Biochemist: The target is the phage tail assembly protein from Brevundimonas: MSDTELQSGDDEAPAFERGVDDNGRAWVKVPLQRPLQRADNKYDHVIVRAPLGSDYQGTSLSAIHQADYNALCVVIPRITEPVIHKQDLQRMPSDDLAMISGEVVAFLYTRAQRRQLGLTE

The starting nanobody, numbered sequentially along its chain, is: QVQLVESGGGLVQSGDSLRLSCTASGRTLIIINMGWYRQAPGKRRELVADIQLFGGTIYADSVKGRFTISRDNTKDTVYLQMNSLKPEDTAVYYCNALSLDTLRYYWGKGTQVTVSS

This is the structural model for those sequences.
Amino acid sequence: MSDTELQSGDDEAPAFERGVDDNGRAWVKVPLQRPLQRADNKYDHVIVRAPLGSDYQGTSLSAIHQADYNALCVVIPRITEPVIHKQDLQRMPSDDLAMISGEVVAFLYTRAQRRQLGLTE
Amino acid sequence: QVQLVESGGGLVQSGDSLRLSCTASGRTLIIINMGWYRQAPGKRRELVADIQLFGGTIYADSVKGRFTISRDNTKDTVYLQMNSLKPEDTAVYYCNALSLDTLRYYWGKGTQVTVSS
Repeated sequence: MSDTELQSGDDEAPAFERGVDDNGRAWVKVPLQRPLQRADNKYDHVIVRAPLGSDYQGTSLSAIHQADYNALCVVIPRITEPVIHKQDLQRMPSDDLAMISGEVVAFLYTRAQRRQLGLTE
Repeated sequence: QVQLVESGGGLVQSGDSLRLSCTASGRTLIIINMGWYRQAPGKRRELVADIQLFGGTIYADSVKGRFTISRDNTKDTVYLQMNSLKPEDTAVYYCNALSLDTLRYYWGKGTQVTVSS
């Protein structure tokens, strides 16, 4: 029994490309393990935009925090480019779903809210 | 700098259990999600389980019902309880975390899990 490390590295993974559009809406470019197929195009990534209040209609912030599949199926199609439809989510590798879900949750927090969670040390 | 350190791997027999742990250290203030990925020889690294800041979980289909992910936010530590282990679970298991402060993903060095028949 041993806990063998495969390599000695301490570098973080490359940061995902992020930005803010002309209307001030934050976005992140998320690479996909399984490319989206759209007609003659394959997309190795998707743009995920910060949800607006209307993007949550029919679900809740609490459900998104819980990674509730039905909540993700409501919100993700409204905030992704190319659009990730429910049928895509049904076939999506859990890898891609986890990455997108994490980014959606990250958009819920401002700097002030992070301080209120007491994680300033 | 955020460092992730895994522990708990080893050699076990089919049907046994193992518990992995991973602790984030450094200047991280908030970890959004933490998770476990695995890579078997000749295969792509794949998600095993992921857990969000407030407890939401995502599991690979191949481990549902056998593996349980949990986290302790006061220690920035994630755990993977692996029950009913199969030879197919043999892999290097990597811890992963998304930092809200840096918006970057961090990876551990991995811990070997070997399940003999």

Structural biologist: All structures here are computed, and every binding outcome is judged from them rather than measured.

Biochemist: The first candidate changes the binder's Gln52 to Leu in CDR2, plus Leu98 to Gly and Tyr105 to Asn in CDR3. What do the original residues touch?

Structural biologist: Gln52 hydrogen-bonds to the target's Ser101, and Leu98 rests on its Gly102. Tyr105 lies against target Phe16 and Met99, hydrogen-bonds to Glu103 and pairs backbones with Ala13. Predicted binding is sharply reduced, with no reliable pose. Any of the edits could be responsible.

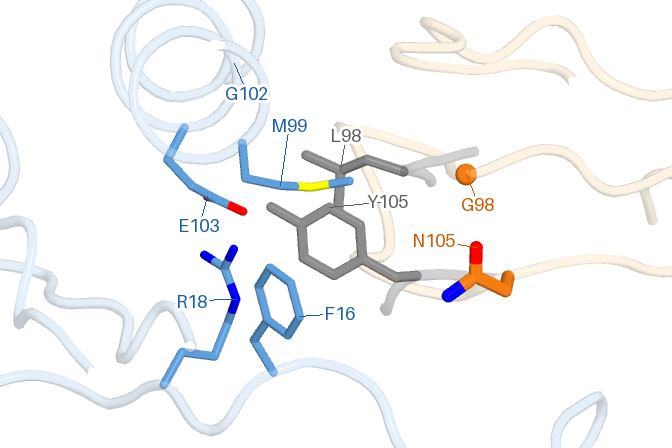
Tyr105 to Asn and Leu98 to Gly near target Phe16, Met99, Gly102 and Glu103, with old side chains gray, new ones orange and target residues blue. Here and below, any dashes link polar atoms that lie close in one sampled model; the text counts only contacts that most of the models share.

Biochemist: What about Ile32 to Pro, in CDR1?

Structural biologist: Ile32 covers a helical patch of the target made of Gly102, Val105, Ala106 and Tyr109. The candidate is a far poorer predicted binder and has no trustworthy placement. Proline may give up hydrophobic coverage or bend the loop unfavorably in this setting.

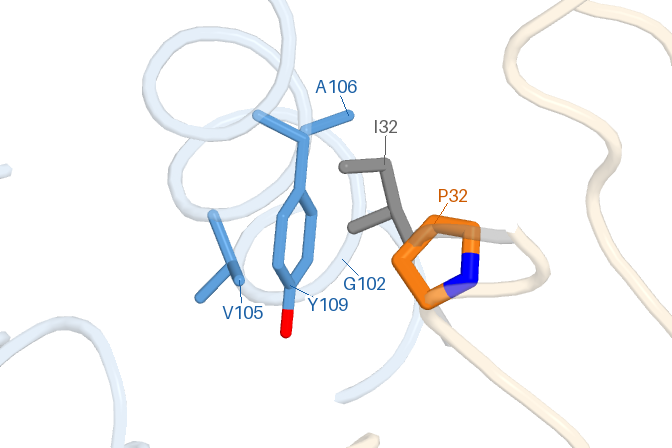
Ile32 to Pro beside target Gly102, Val105, Ala106 and Tyr109.

Biochemist: And Tyr105 to Asn by itself?

Structural biologist: That replaces the ring lying on target Phe16 and Met99 and bonding to Glu103. Predicted affinity is much lower, and the pose is uncertain. This edit suffices to undo the modelled complex, probably because a small amide cannot cover that hydrophobic surface.

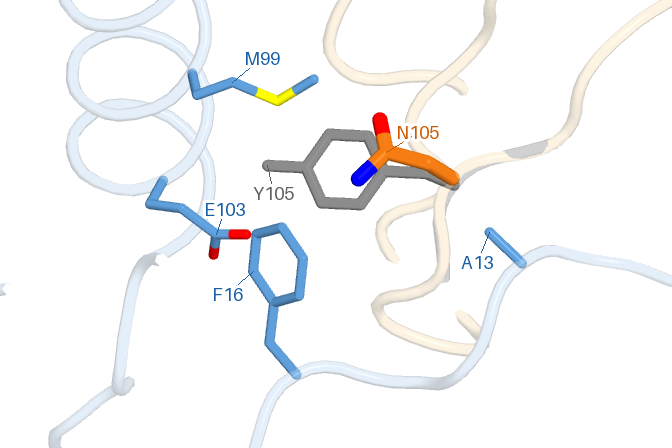
Tyr105 to Asn, laid onto the starting pose, with target Ala13, Phe16, Met99 and Glu103.

Biochemist: How does Gln52 to Met fare?

Structural biologist: Gln52 supplies the hydrogen bond to target Ser101. Predicted binding is essentially unchanged, so the starting design remains the incumbent, our best so far. Met52 nestles against target Ala67, Ser101, Gly102 and Val105, while the binder's Gly56 gains a backbone hydrogen bond to target Gln66. These gains seem to balance the lost bond.

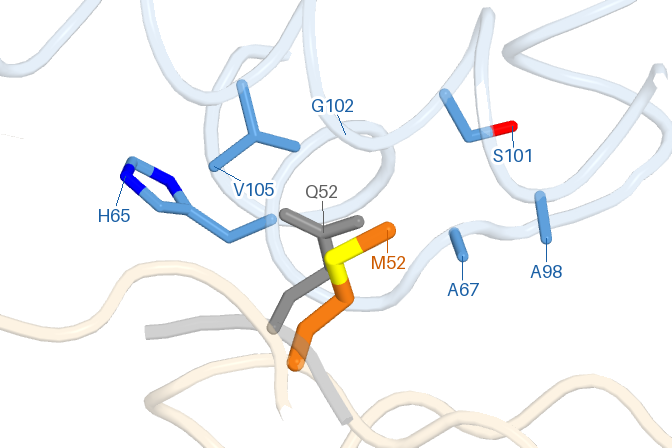
Gln52 to Met among target Ala67, Ser101, Gly102 and Val105.

Biochemist: Does Tyr105 to Ile suit the hydrophobic surface?

Structural biologist: Tyrosine meets both the target's nonpolar Phe16 and Met99 and its charged Glu103. The isoleucine candidate is predicted to bind far worse, without a dependable pose. Hydrophobicity alone appears insufficient, since isoleucine has neither a flat ring nor a hydroxyl.

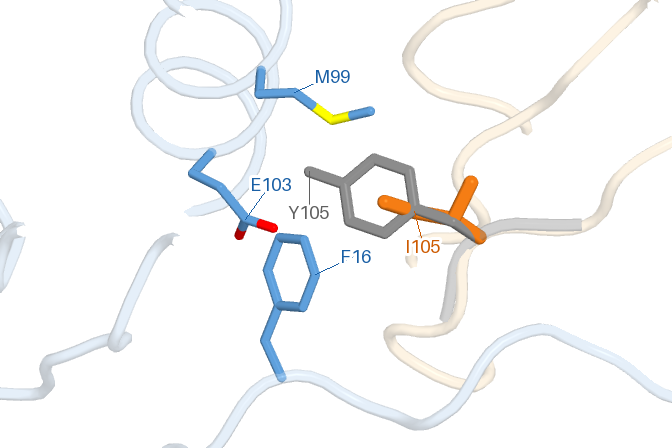
Tyr105 to Ile, laid onto the starting pose, with target Phe16, Met99 and Glu103.

Biochemist: Suppose we combine Ile32 to Pro, Asp50 to Leu and Gln52 to Met.

Structural biologist: Ile32 covers the target patch from Gly102 to Tyr109, Asp50 in CDR2 sits on target Ala98, and Gln52 bonds to Ser101. This candidate ranks better and becomes the incumbent.

The pose shifts. Pro32 only grazes target Ala106, Leu50 rests on Ala98, and Met52 meets Ala67, Ser101 and Val105. The binder's Asn33 gains a hydrogen bond to the target's Gly102 backbone, and its Leu47 reaches Ala98. Meanwhile, binder Ile58 leaves target Leu97, and binder Leu98 leaves Gly102.

Leucine plausibly suits a nonpolar alanine better than a charged aspartate does. It is never tried alone, though, so the credit belongs to the combination, which accommodates a proline that was damaging by itself.

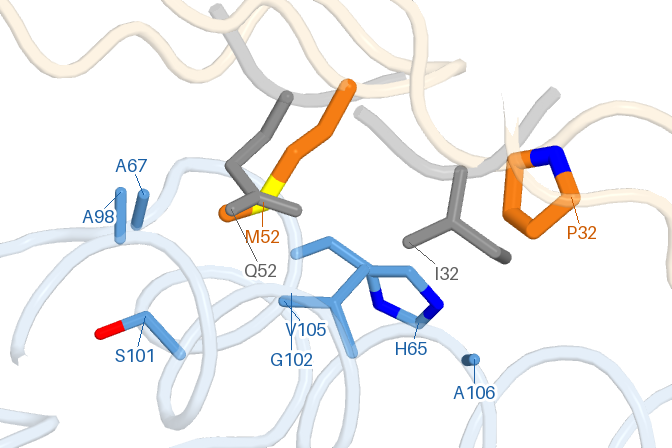
Gln52 to Met and Ile32 to Pro near target Ala67, Ser101, Val105 and Ala106.

Biochemist: From that incumbent, what does Leu98 to Trp do?

Structural biologist: The binder's Leu98 now just brushes target Arg18, Glu103 and Ala106. With tryptophan, predicted affinity falls steeply and no convincing pose emerges. Light contact need not mean spare room, and the bulky indole may crowd the interface or its own loop.

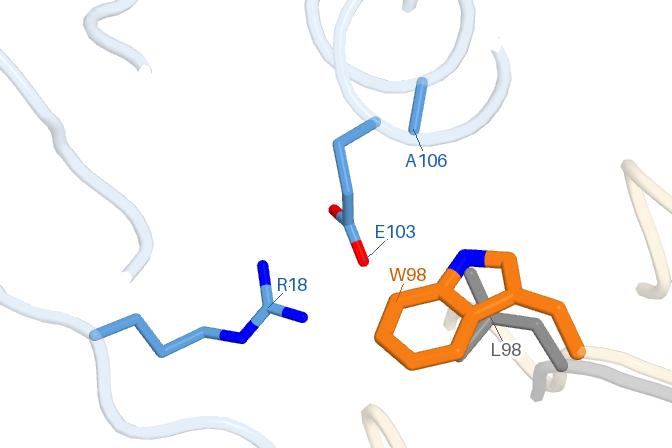
Leu98 to Trp near target Arg18, Glu103 and Ala106.

Biochemist: How about Thr28 to Gly, in CDR1?

Structural biologist: Thr28 has no lasting contact with the target. The candidate is a better predicted binder and takes over as incumbent. Gly28 makes no steady contact either, although binder Ile58 returns to target Leu97. The contacts don't really explain the gain; glycine may let the loop settle more easily.

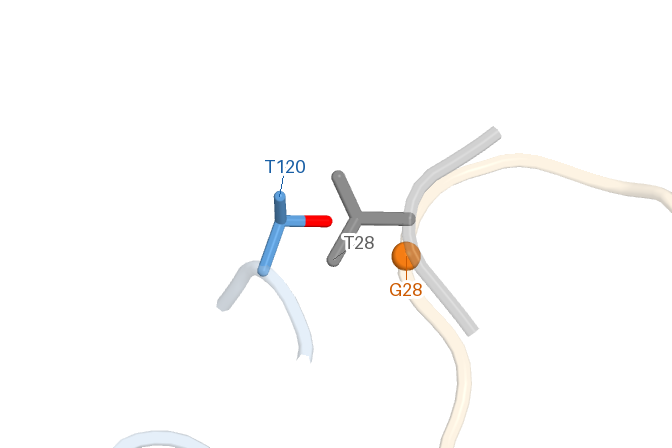
Thr28 to Gly, shown with target Thr120.

Biochemist: Next come Gly28 to Met, Leu53 to Ile and Tyr105 to Phe together.

Structural biologist: Gly28 has no steady partner, Leu53 in CDR2 leans on target Tyr109, and Tyr105 contacts Phe16, Met99 and Glu103. The candidate ranks far worse, and its placement is unresolved. Phenylalanine lacks the hydroxyl for bonding to Glu103, but the other edits could matter as much.

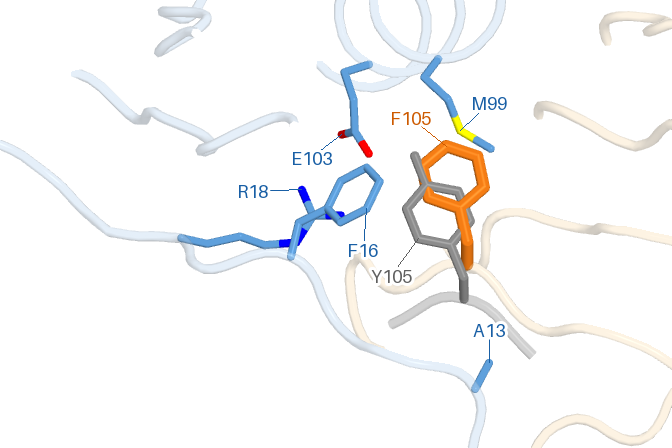
Tyr105 to Phe near target Phe16, Met99 and Glu103.

Biochemist: What happens with Gly56 to Ala?

Structural biologist: Gly56, in CDR2, skims target His65, Gln66 and Ala67. Adding just a methyl group leaves predicted binding greatly reduced, with no credible pose. Space may be tight there, or the turn may need backbone angles that glycine adopts most easily.

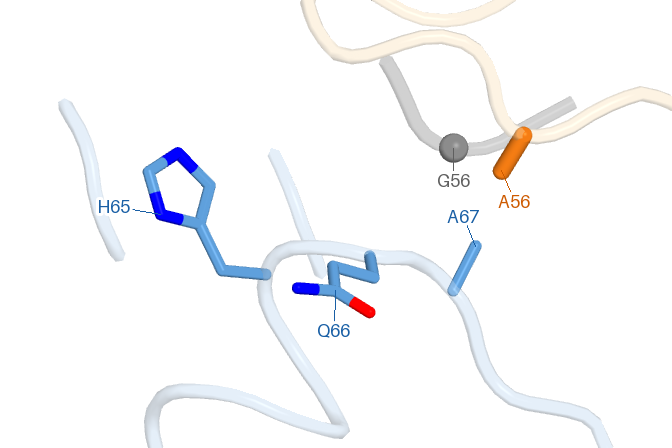
Gly56 to Ala beside target His65, Gln66 and Ala67.

Biochemist: And Tyr105 to Val?

Structural biologist: In the incumbent, Tyr105 still spans target Phe16 and Met99 and hydrogen-bonds to Glu103. Valine makes for a much poorer predicted binder with no settled position. It is probably too short to span the site, and it offers glutamate no side-chain bond.

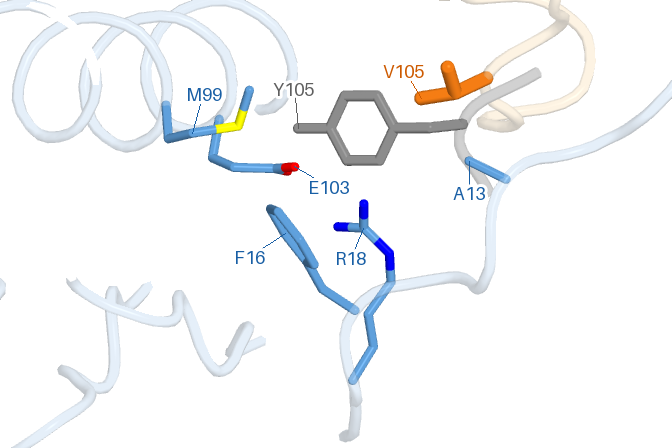
Tyr105 to Val near target Phe16, Met99 and Glu103.

Biochemist: What of Tyr105 to Leu, with its longer reach?

Structural biologist: The same contacts with target Phe16, Met99 and Glu103 are at stake. This candidate too is predicted to bind far worse and lacks a reliable pose. Unlike valine and isoleucine, leucine is not branched next to the backbone, so the likelier common problem is losing tyrosine's ring and hydroxyl.

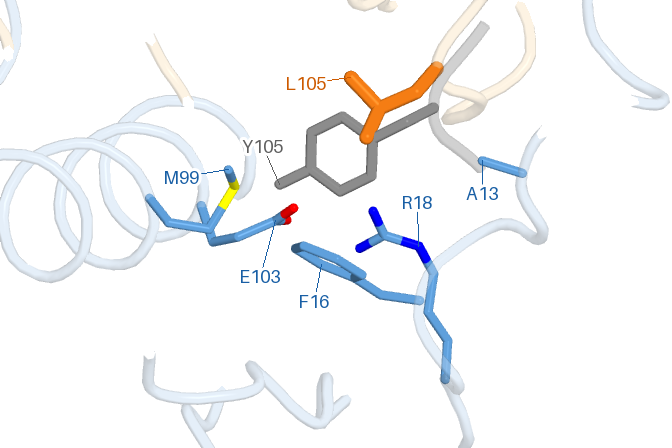
Tyr105 to Leu near target Phe16, Met99 and Glu103.

Biochemist: How does a charge do, with Gly56 to Glu?

Structural biologist: Glycine makes only glancing contact with the target's His65 to Ala67 stretch. Predicted affinity is far lower, and the binder cannot be placed with confidence. Since neutral alanine fares similarly, the trouble is probably having a side chain here at all.

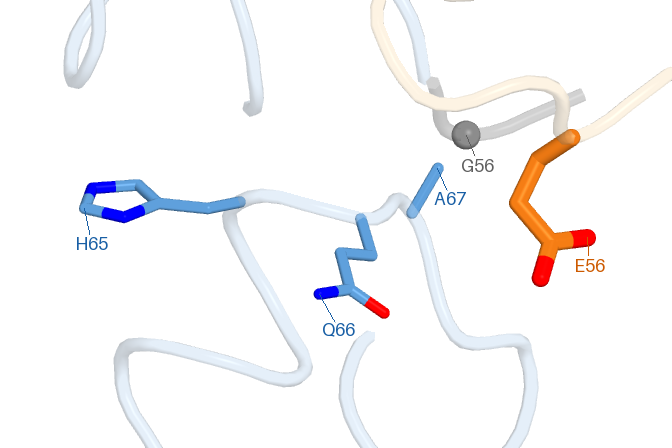
Gly56 to Glu beside target His65, Gln66 and Ala67.

Biochemist: And glutamate nearby, with Phe54 to Glu?

Structural biologist: Phe54, also in CDR2, lies against target His65 and Tyr109. Predicted binding is improved, making this the incumbent. Glu54 keeps the His65 contact, hydrogen-bonds to Tyr109 and forms a backbone hydrogen bond with Gln66. Binder Pro32 and Met52 settle onto target Ala106 and Gly102 respectively, while binder Asn33 loses its packing on Gly102 and Ile58 loses Leu97. This partly polar spot seems to favor a hydrogen-bond acceptor over a plain ring.

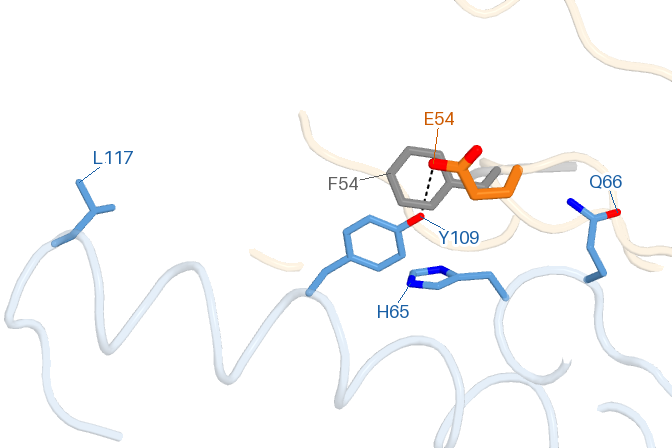
Phe54 to Glu among target His65, Gln66 and Tyr109.

Biochemist: Now consider Leu53 to Pro, Leu103 to Pro and Tyr105 to Phe.

Structural biologist: Leu53 contacts target Tyr109. Leu103, in CDR3, rests on target Arg18 and bonds to it through the backbone, and Tyr105 holds Phe16, Met99 and Glu103. The candidate ranks much worse, with no dependable pose. Prolines could distort both loops, and phenylalanine forfeits the Glu103 bond, but these effects cannot be separated.

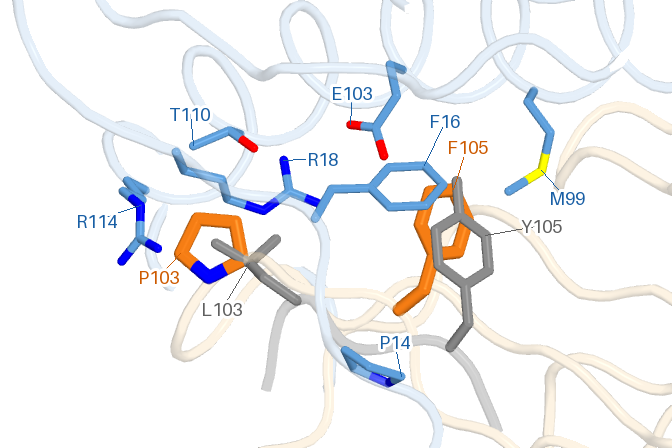
Tyr105 to Phe and Leu103 to Pro near target Phe16, Arg18, Met99 and Glu103.

Biochemist: What about Pro32 to Ile, Leu103 to Phe and Tyr105 to Met?

Structural biologist: Pro32 sits on target Ala106 and Tyr109, Leu103 on Arg18, and Tyr105 on Phe16, Met99 and Glu103. Predicted binding drops heavily, and no clear pose remains. Losing the tyrosine is a reasonable suspect given its single replacements, though the other edits may contribute.

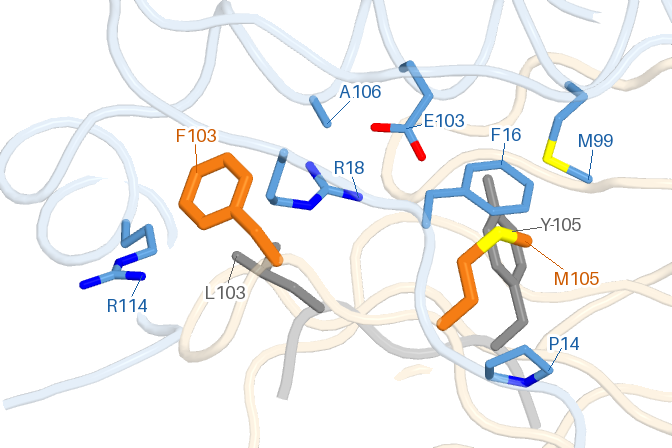
Tyr105 to Met and Leu103 to Phe near target Phe16, Arg18, Met99 and Glu103.

Biochemist: And Leu100 to Tyr, in CDR3?

Structural biologist: Leu100 is tucked against target Tyr109 and Thr110. The candidate is predicted to bind far worse, with its placement in doubt. A longer, rigid ring may not fit where leucine meets the helix.

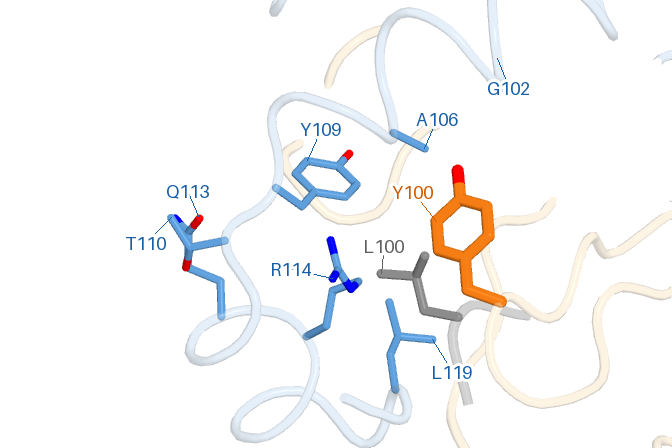
Leu100 to Tyr near target Ala106, Tyr109 and Thr110.

Biochemist: Which design comes out best overall?

Structural biologist: The one carrying Thr28 to Gly, Ile32 to Pro, Asp50 to Leu, Gln52 to Met and Phe54 to Glu. It is a far better predicted binder than the start, and its interface is modelled confidently. Its sequence is: QVQLVESGGGLVQSGDSLRLSCTASGRGLIIPNMGWYRQAPGKRRELVALIMLEGGTIYADSVKGRFTISRDNTKDTVYLQMNSLKPEDTAVYYCNALSLDTLRYYWGKGTQVTVSS

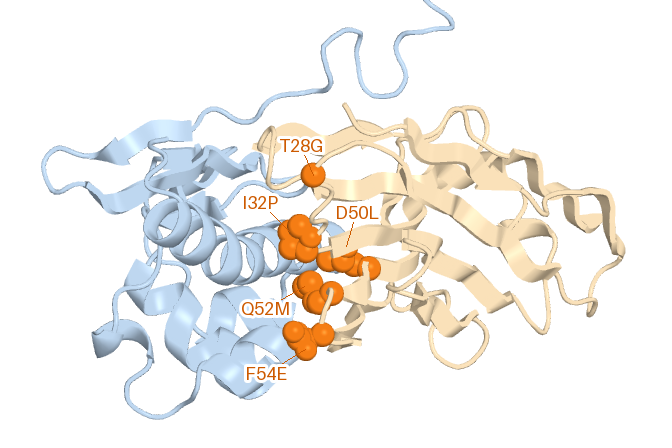
The final complex, with the target pale blue, the binder pale orange and side chains that differ from the start as orange spheres.

Biochemist: So what does this target want from a binder?

Structural biologist: The predictions favor nonpolar side chains along the target's helical face from Ala98 to Thr110, supplied by the binder's Pro32, Leu47, Leu50, Met52, Leu53, Ile58 and Leu100. The proline is supported only in company with Leu50 and Met52.

They also favor well-placed polar partners. Binder Tyr105 offers a ring to target Phe16 and Met99 and a hydroxyl to Glu103, and binder Glu54 accepts a hydrogen bond from target Tyr109. The model adds bonds from binder Asn33, Arg45, Leu103 and Arg104 to target Gly102, Ser8, Arg18 and Ala13 respectively, and a salt bridge from framework Arg44 to target Asp95, though no edit tests these individually.

In the binder, the predictions favor glycine at positions 28 and 56. They argue against replacing Tyr105, adding a side chain at 56, or putting bulky aromatics at 98 and 100.